# Reading a Mixed Interface: A Helical Minibinder on a Chromo Domain Protein

The target was a chromo domain-containing protein from the Fusarium sambucinum species complex. The binder was an 86-residue helical minibinder. Every structure and every outcome described here was computed by a structure prediction model; no assay measured any of them.

Target sequence: MANRNHTAYFYEPGQGPRPYMPFAGSNDSDVEIISHCINRTDCTVEMWVTWCNGSQTMLCSEYDVQTVKPNKVYEYWRNLGGRFSTTGLSMYHVFDIIDECRSKYHVRWTGYDEDEATWESKVKIKRICPRAVLDWRYCKRETVSTLTNVV

Starting design: MNFGYEDAETPEGQLYNARALLEHLRELAEEGGNPKKIIKYLKIVRKNLEQVKQSDDPEISEEAERLIKEVDELIEKLEKEVEESQ

In silico complex, binder last:
């Protein structure tokens, strides 16, 4: 059984449904992250999100919130003085891959923006988060197709 | 798939989410969280529960009413703590 500390959600790249989050379509000004819960077993975070002037609430994983409202996640931690200083979590989960070179992926981490991204071994990332690799391969394939069609 | 997420657009889902948030805020209060912030968020829970209380389903409306009482009790406790710390 896979260890949940290294878990990323498996979704079909570009094909599968995303988790339903009604606030994804709301204006950013109408969405607020008000609190969080820490799961210290797998070093993950869930976030309480409100929208519709505070009349709607739900608990979502930090990862899922970041997929639809990334700047709200970054702002939340910034307002608390930083994610590490707030949570004490030193195990990081892959959010996505934003670039690559011969032997490494440029990795964005859940709860952190692109400025905090790091270059990681492809072997490591393929082992700990194959979903991010699949999503990245789909993203590159789509980008190349778009560019070649223009030419 | 939305595994583990309750439907926030139904009275049942709203009740579940409000109860879960109340429990979370109670834990934050026990851990010494900022009482003024917790009171602010409890008022959000209360607002949500007032809407849920309007449900045609008496099991849902009665539970919402009971949870509103729990929210009000926690707010009162925290307001007393804020006053005593000044």
């Amino acid at each position: 059984m896979a260890n949940r500390n290294h878990t990323a959600y498996f979704y079909e790249p570009g094909q599968g449904p995303r988790p339903y989050m009604p606030f994804a379509g709301s204006n950013d000004s109408d969405v607020e992250i008000i609190s969080h819960c820490i799961n210290r077993t797998d070093c993950t975070v869930e976030m309480w999100v409100t929208w519709c002037n505070g009349s709607q609430t739900m608990l979502c994983s930090e990862y899922d919130v970041q997929t639809v409202k990334p700047n709200k996640v970054y702002e939340y931690w910034r307002n608390l003085g930083g994610r590490f200083s707030t949570t004490g979590l030193s195990m990081y989960h892959v959010f996505d891959i934003i670039d690559e070179c011969r032997s490494k992926y440029h990795v964005r981490w859940t709860g952190y923006d692109e400025d905090e991204a790091t270059w990681e071994s492809k072997v490591k990332i393929k082992r700990i988060c194959p979903r991010a690799v699949l999503d990245w391969r789909y993203c590159k394939r789509e980008t190349v197709s778009t560019l070649t069609n223009v030419v | 798939m939305n595994f583990g997420y309750e439907d926030a657009e139904t009275p049942e889902g709203q009740l579940y989410n409000a109860r879960a948030l109340l429990e979370h805020l109670r834990e934050l209060a026990e851990e010494g969280g900022n009482p003024k912030k917790i009171i602010k968020y409890l008022k959000i829970v209360r607002k949500n529960l007032e809407q849920v209380k309007q449900s045609d389903d008496p099991e849902i409306s009665e539970e919402a009413e009971r949870l509103i009482k729990e929210v009000d009790e926690l707010i009162e406790k925290l307001e007393k703590e804020v006053e005593e710390s000044q």

The starting design was modelled with three of its parts on the target. Its N-terminal loop ran past the target's P19, Y20, W51 and M58. Its first helix laid N17, A20, L21 and H24 against the target's W48. Its second helix placed Y41 on the target's I34 and reached the loop at N53 and G54 through K47 and I44, with N48 bonding to the backbone of S55. Each variant below was compared with the best design so far, called the baseline.

## The second helix and the target's loop

The first variant was E6→Q + L28→D + K47→R. In the baseline, E6 in the loop grazed the target's M58, L28 on the first helix grazed S35, and the side chain of K47 on the second helix hydrogen-bonded to the backbone of N53. The affinity conferred by these edits was predicted to trail that of the baseline, which stood. No confident placement came with the prediction, so the contacts cannot say which edit mattered. One possibility is L28→D, which puts a charge where a greasy side chain had been.

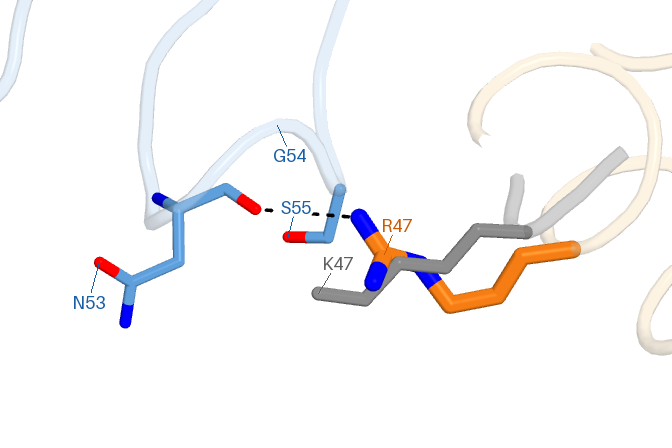
Close-up of K47→R near the target's N53, G54 and S55, with the old side chain gray, the new one orange and the target's residues blue. Each close-up shows one of several predicted models, with close polar atoms joined by dashes; the text goes by what most predictions agree on, which may be fewer bonds.

Next came N48→Q alone, one turn of chemistry along the same helix face. N48 had hydrogen-bonded through its side chain to the backbone of the target's S55. The case of this variant was simple: it was predicted to bind the target better, and Q48 joined the baseline. The new side chain bonded to the backbone of G54 instead and rested on S55 and T57, while H24 lost its bond to the backbone of H36 and its contact with C37. Glutamine's extra length, with the same amide, probably explains the added reach.

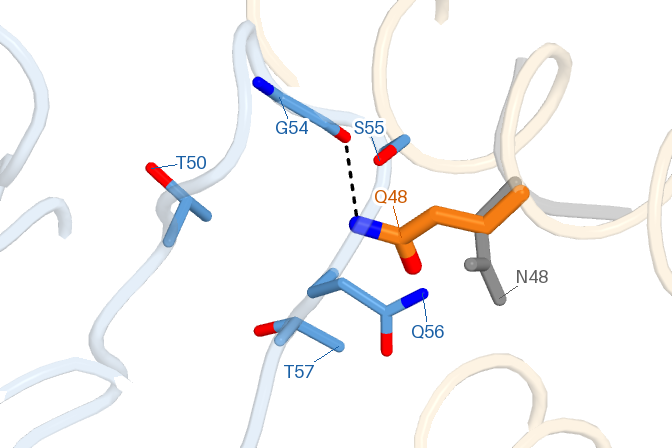
Close-up of N48→Q beside the target's T50, G54, S55, Q56 and T57.

## The loop and the tryptophan

The variant F3→W + Y5→W + A20→L enlarged three side chains. F3 had no steady contact, Y5 touched the target's Y20 only lightly, and A20 on the first helix lay against W48. Binding by this variant was predicted to trail that of the baseline by a wide margin, and the edits were dropped. With no reliable pose, the cause stays open; added bulk at the close-fitting A20 is one candidate.

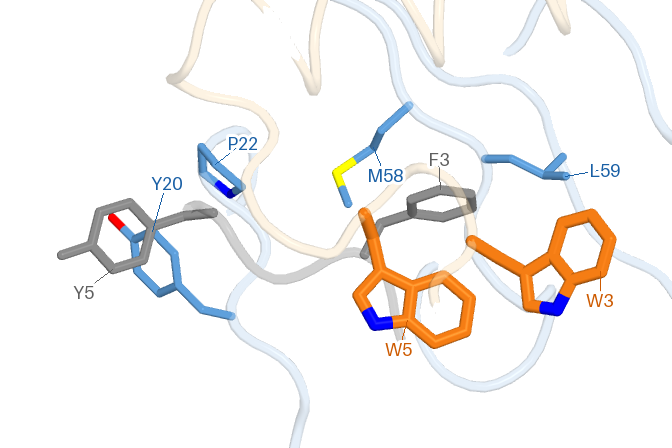
Close-up of F3→W and Y5→W, laid onto the earlier design's pose, near the target's Y20, P22, M58 and L59.

A20→I + L21→Q + Q48→H followed. A20 sat on the target's W48, L21 beside it covered I34, W48 and T57, and Q48 held the backbone of G54 while resting on S55 and T57. The affinity conferred by this trio was predicted to trail the baseline's by far, so the baseline was kept. The model gave no dependable pose. L21→Q would put a polar group among largely nonpolar neighbors, a plausible but unisolated fault.

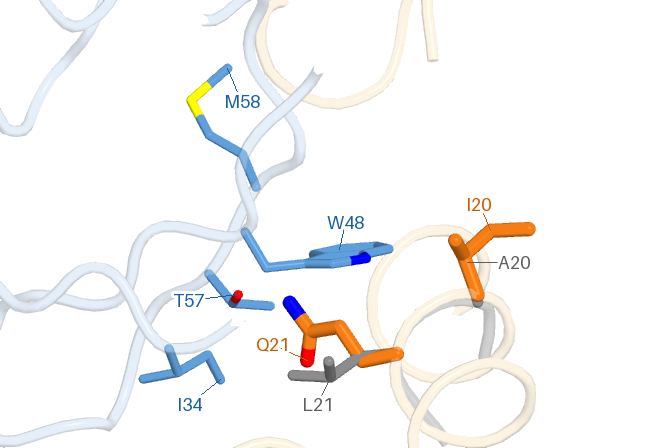
Close-up of A20→I and L21→Q, laid onto the earlier design's pose, near the target's I34, W48, T57 and M58.

A8→P + Y41→M + Q51→K touched the loop and the second helix. A8 had rested on the target's W51, Y41 had bonded to E32 and covered I34, and Q51 had only grazed S55 and Q56. The upshot for this variant: it was predicted to bind the target better, and all three edits entered the baseline. The pose shifted. P8 now covered P22 as well as W51, M41 kept I34 without the bond to E32, and K51 still only grazed its neighbors. E9 gained P22, while I44 lost its packing on G54. Proline's larger nonpolar surface may have helped, though the three edits cannot be separated.

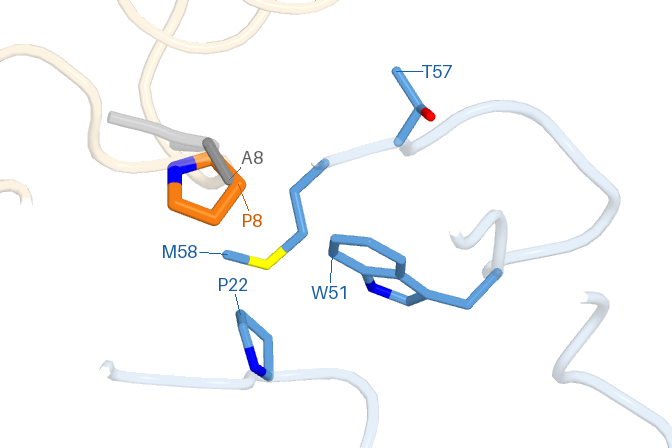
Close-up of A8→P near the target's P22, W51, T57 and M58.

## The first helix and its neighbors

L21→F + Q48→N paired an edit on each helix. L21 now covered the target's W48 and T57; Q48 still bonded to the backbone of G54 and touched S55 and T57. Binding by this variant was predicted to fall far short of the baseline's, and neither edit was kept. No trustworthy pose emerged. Asparagine is shorter than glutamine and may lose reach, but the bulkier phenylalanine could equally be at fault.

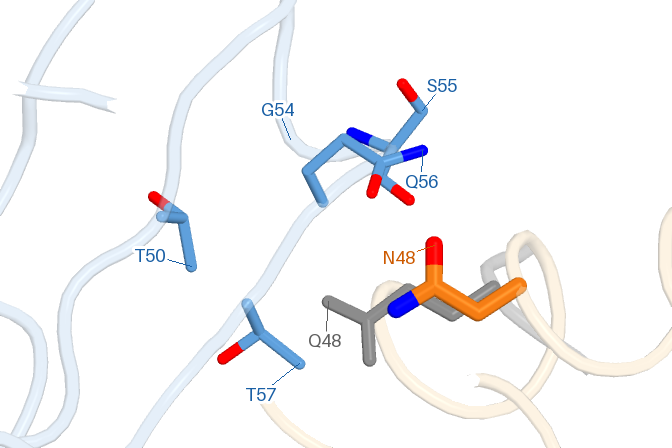
Close-up of Q48→N near the target's T50, G54, S55, Q56 and T57.

E9→V + H24→Y changed two polar contacts. E9 in the loop hydrogen-bonded to the target's Y20 and lay on Y20 and P22; H24 on the first helix bonded to S35 and packed against C37 and W48. The affinity conferred by this pair was predicted to trail that of the baseline by a large margin, leaving the baseline in place. The pose was too uncertain to read, but valine's side chain cannot hydrogen-bond to Y20 as glutamate's did, a likely part of the loss.

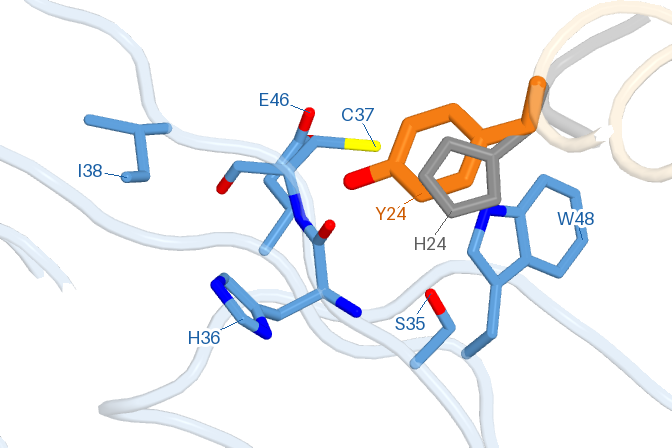
Close-up of H24→Y, laid onto the earlier design's pose, near the target's S35, H36, C37, I38, E46 and W48.

P8→H + L21→F + L28→W came next. P8 covered the target's P22 and W51, L21 covered W48 and T57, and L28 grazed S35. The verdict on this variant: it was predicted to bind the target much worse, and the baseline stood. Without a confident pose, no single edit could be blamed; swapping nonpolar proline for polar histidine is one suspect.

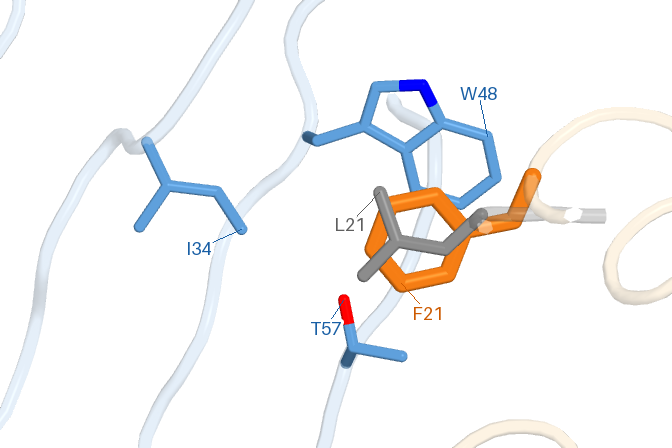
Close-up of L21→F near the target's I34, W48 and T57.

E9→D + L21→A shortened two side chains. E9 bonded to the target's Y20 and touched P22, and L21 covered W48 and T57. Binding by this variant was predicted to trail the baseline's by far, and both edits were set aside. The pose was unresolved, but alanine offers much less nonpolar surface than leucine, which may have cost contact with W48.

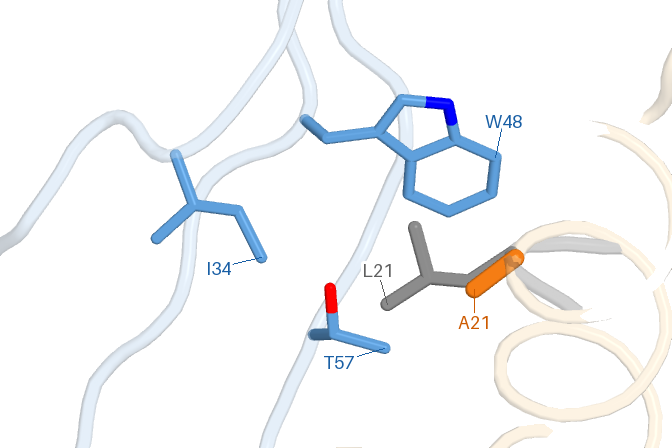
Close-up of L21→A, laid onto the earlier design's pose, near the target's I34, W48 and T57.

L21→M + I44→L exchanged one nonpolar side chain for another on each helix. L21 again covered the target's W48 and T57, while I44 brushed T50 and G54. The affinity conferred by the pair was predicted to trail that of the baseline by a wide margin, so the baseline was unchanged. No firm pose was returned, and since both swaps preserve nonpolar character, shape is the likelier issue.

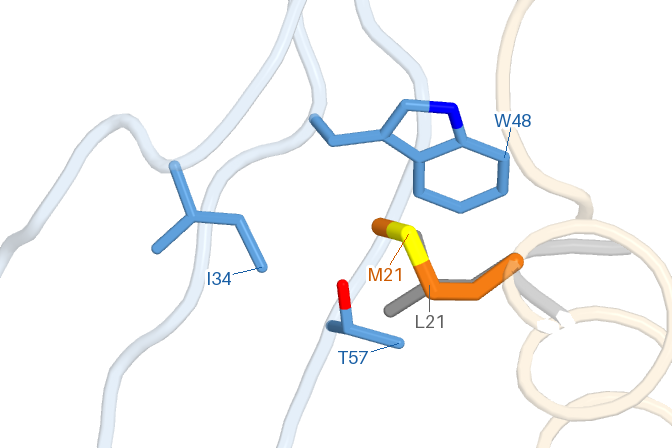
Close-up of L21→M, laid onto the earlier design's pose, near the target's I34, W48 and T57.

## I44 at the target's T50 and G54

I44→V was then tested alone. I44, on the second helix, lightly touched the target's T50 and G54. The finding for this variant: it was predicted to bind the target far worse, and I44 was retained. V44 made the same light contacts, so they do not explain the size of the drop.

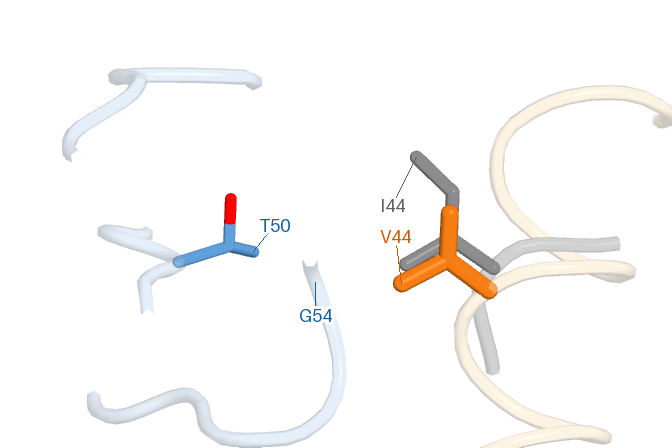
Close-up of I44→V near the target's T50 and G54.

## The N-terminal loop

Y5→R + E9→D altered two loop positions. Y5 had no steady contact; E9 bonded to the target's Y20 and touched P22. Binding by this variant was predicted to surpass that of the baseline, and both edits were carried forward. R5 formed a salt bridge with E46 and lay on L59. D9 kept the bond to Y20 but left P22, and P8 gained Y20. The new pairing of opposite charges is the likeliest source of the gain.

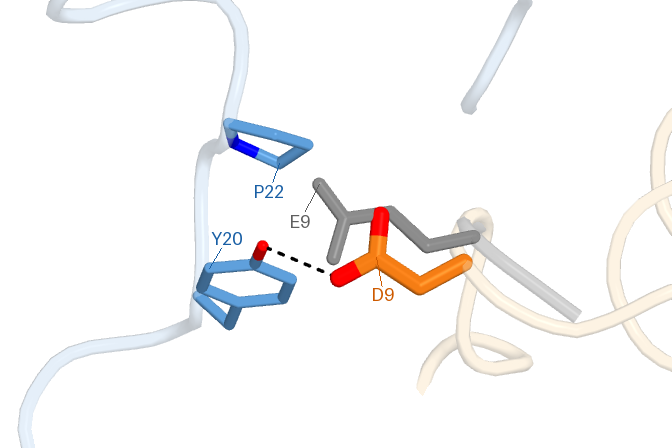
Close-up of E9→D near the target's Y20 and P22.

R5→L + D9→E + K51→I followed. R5 held the target's E46 and L59, D9 held Y20, and K51 on the second helix grazed S55 and Q56. The affinity conferred by these edits was predicted to trail that of the baseline, which remained. L5 had no steady contact. E9 kept its bond to Y20 and touched P22, and I51 packed on S55. P8 gained M58 and Q14 bonded to Q56, but L21 lost T57. Uncharged leucine cannot replace the salt bridge to E46, which probably outweighed the gains.

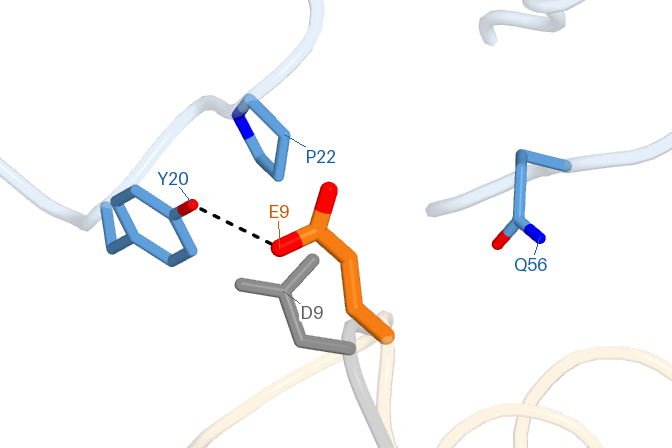
Close-up of D9→E near the target's Y20, P22 and Q56.

E6→D shortened an acidic loop residue that had no steady contact. As for this variant, it was predicted to bind the target about the same, and E6 stayed. D6 had no steady contact either, in keeping with a small, charge-preserving change away from the working surface.

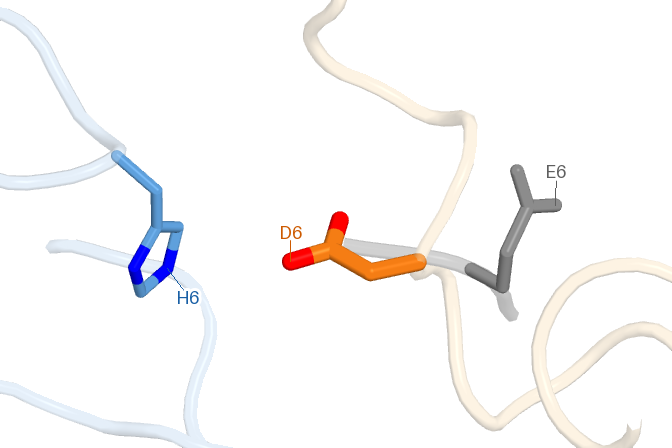
Close-up of E6→D, with the target's H6 drawn.

P8→H was tried alone. P8 covered the target's Y20, P22 and W51. Binding by this variant was predicted to trail that of the baseline by far, and P8 was kept. H8 still touched P22 and W51 but not Y20, and the neighboring D9 lost its bond to Y20. Histidine's greater polarity may suit this nonpolar and aromatic patch less well.

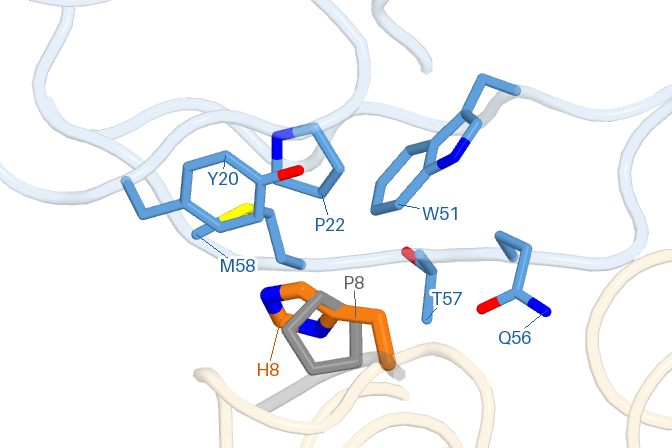
Close-up of P8→H near the target's Y20, P22, W51, Q56, T57 and M58.

D7→N removed a charge from a loop residue that merely grazed the target's Y20. The affinity conferred by this edit was predicted to equal that of the baseline, roughly, and D7 stayed. N7 grazed Y20 in the same way, suggesting that the charge did little there.

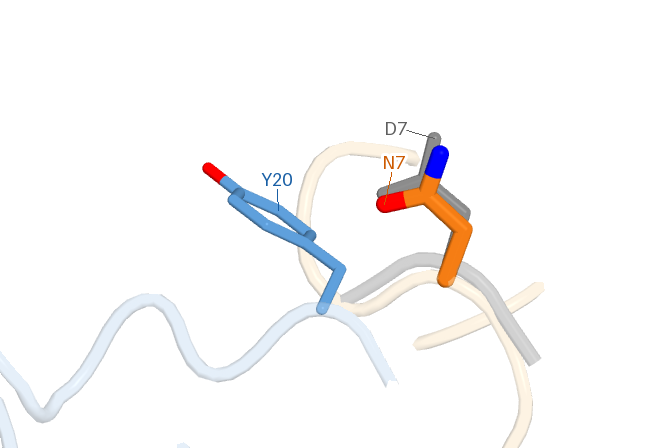
Close-up of D7→N near the target's Y20.

## The face of the first helix

R5→D + L21→V + H24→L changed the loop and two helix positions. R5 paired with the target's E46 and lay on L59, L21 covered W48 and T57, and H24 bonded to S35 while packing on C37 and W48. The result for this variant: it was predicted to bind the target much worse, and the baseline held. The binder was placed elsewhere, with V21 on F10, L134 and Y138, and L24 on L134, R137, Y138 and R141. D5 had no steady contact; its negative charge would be expected to repel E46 at the original site.

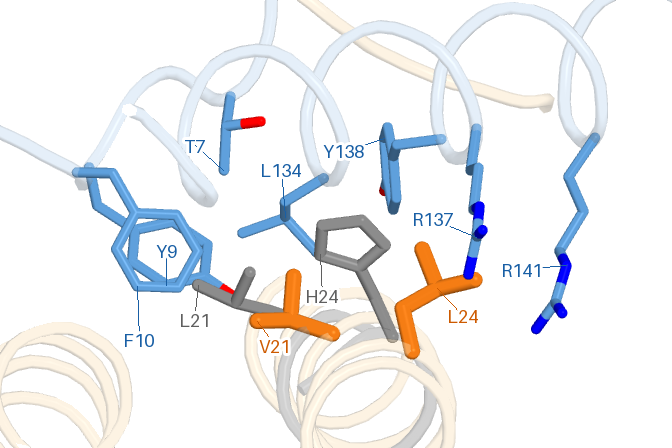
Close-up of L21→V and H24→L, with the old binder laid onto the new pose, near the target's T7, Y9, F10, L134, R137, Y138 and R141.

A20→E + E59→D came last. A20 rested on the target's W48, while E59 on the third helix had no steady contact. Binding by this variant was predicted to trail that of the baseline, so neither edit was adopted. E20 still lay on W48, D59 remained without steady contact, and I44 gained G54. A larger, charged side chain against the tryptophan is the probable drawback.

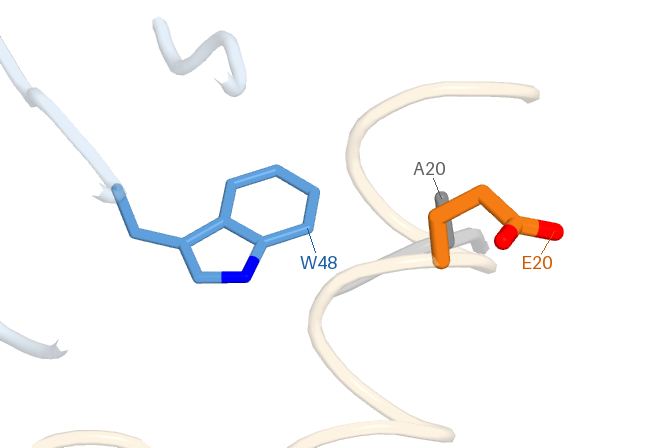
Close-up of A20→E near the target's W48.

## The finished interface

The best design was therefore the baseline carrying Y5→R, A8→P, E9→D, Y41→M, N48→Q and Q51→K. It was predicted to bind far better than the starting design, with a confidently modelled interface.

Final design: MNFGREDPDTPEGQLYNARALLEHLRELAEEGGNPKKIIKMLKIVRKQLEKVKQSDDPEISEEAERLIKEVDELIEKLEKEVEESQ

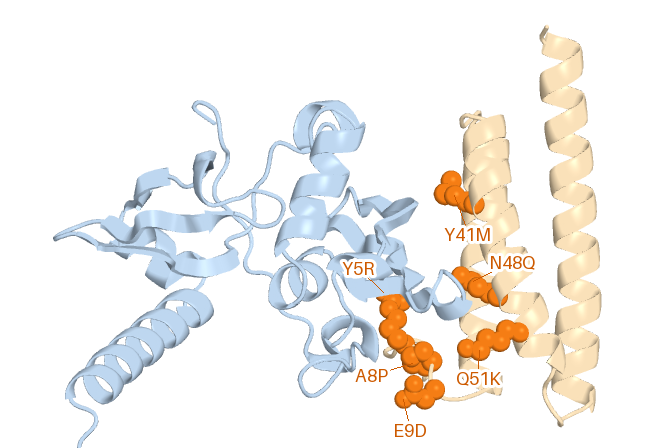
The whole final complex, with the target pale blue, the binder pale orange, and the side chains that differ from the start shown as orange spheres.

## What this target wants from a binder

The predictions favor a loop that mixes charge with nonpolar surface: a positive side chain at position 5 for the target's E46, proline at 8 against Y20, P22 and W51, and an acid at 9 to bond with Y20. Aspartate and glutamate both kept that bond, so the choice between them is unsettled. Positions 6 and 7 tolerated small changes when tested alone.

On the first helix, the predictions favor a small, uncharged residue at 20 and leucine at 21, both against W48, with histidine at 24 bonding to S35. Every replacement at these three positions came in a losing variant, but always with other edits, so the case is suggestive, not proven.

On the second helix, glutamine at 48 is favored for reaching the backbone of G54, and isoleucine at 44 is worth keeping even though its contacts do not show why. K47 bonds to the backbone of N53, but its one replacement was never isolated. The designs to avoid, on these predictions, are those that lose the positive charge facing E46, put histidine at 8, or trim I44.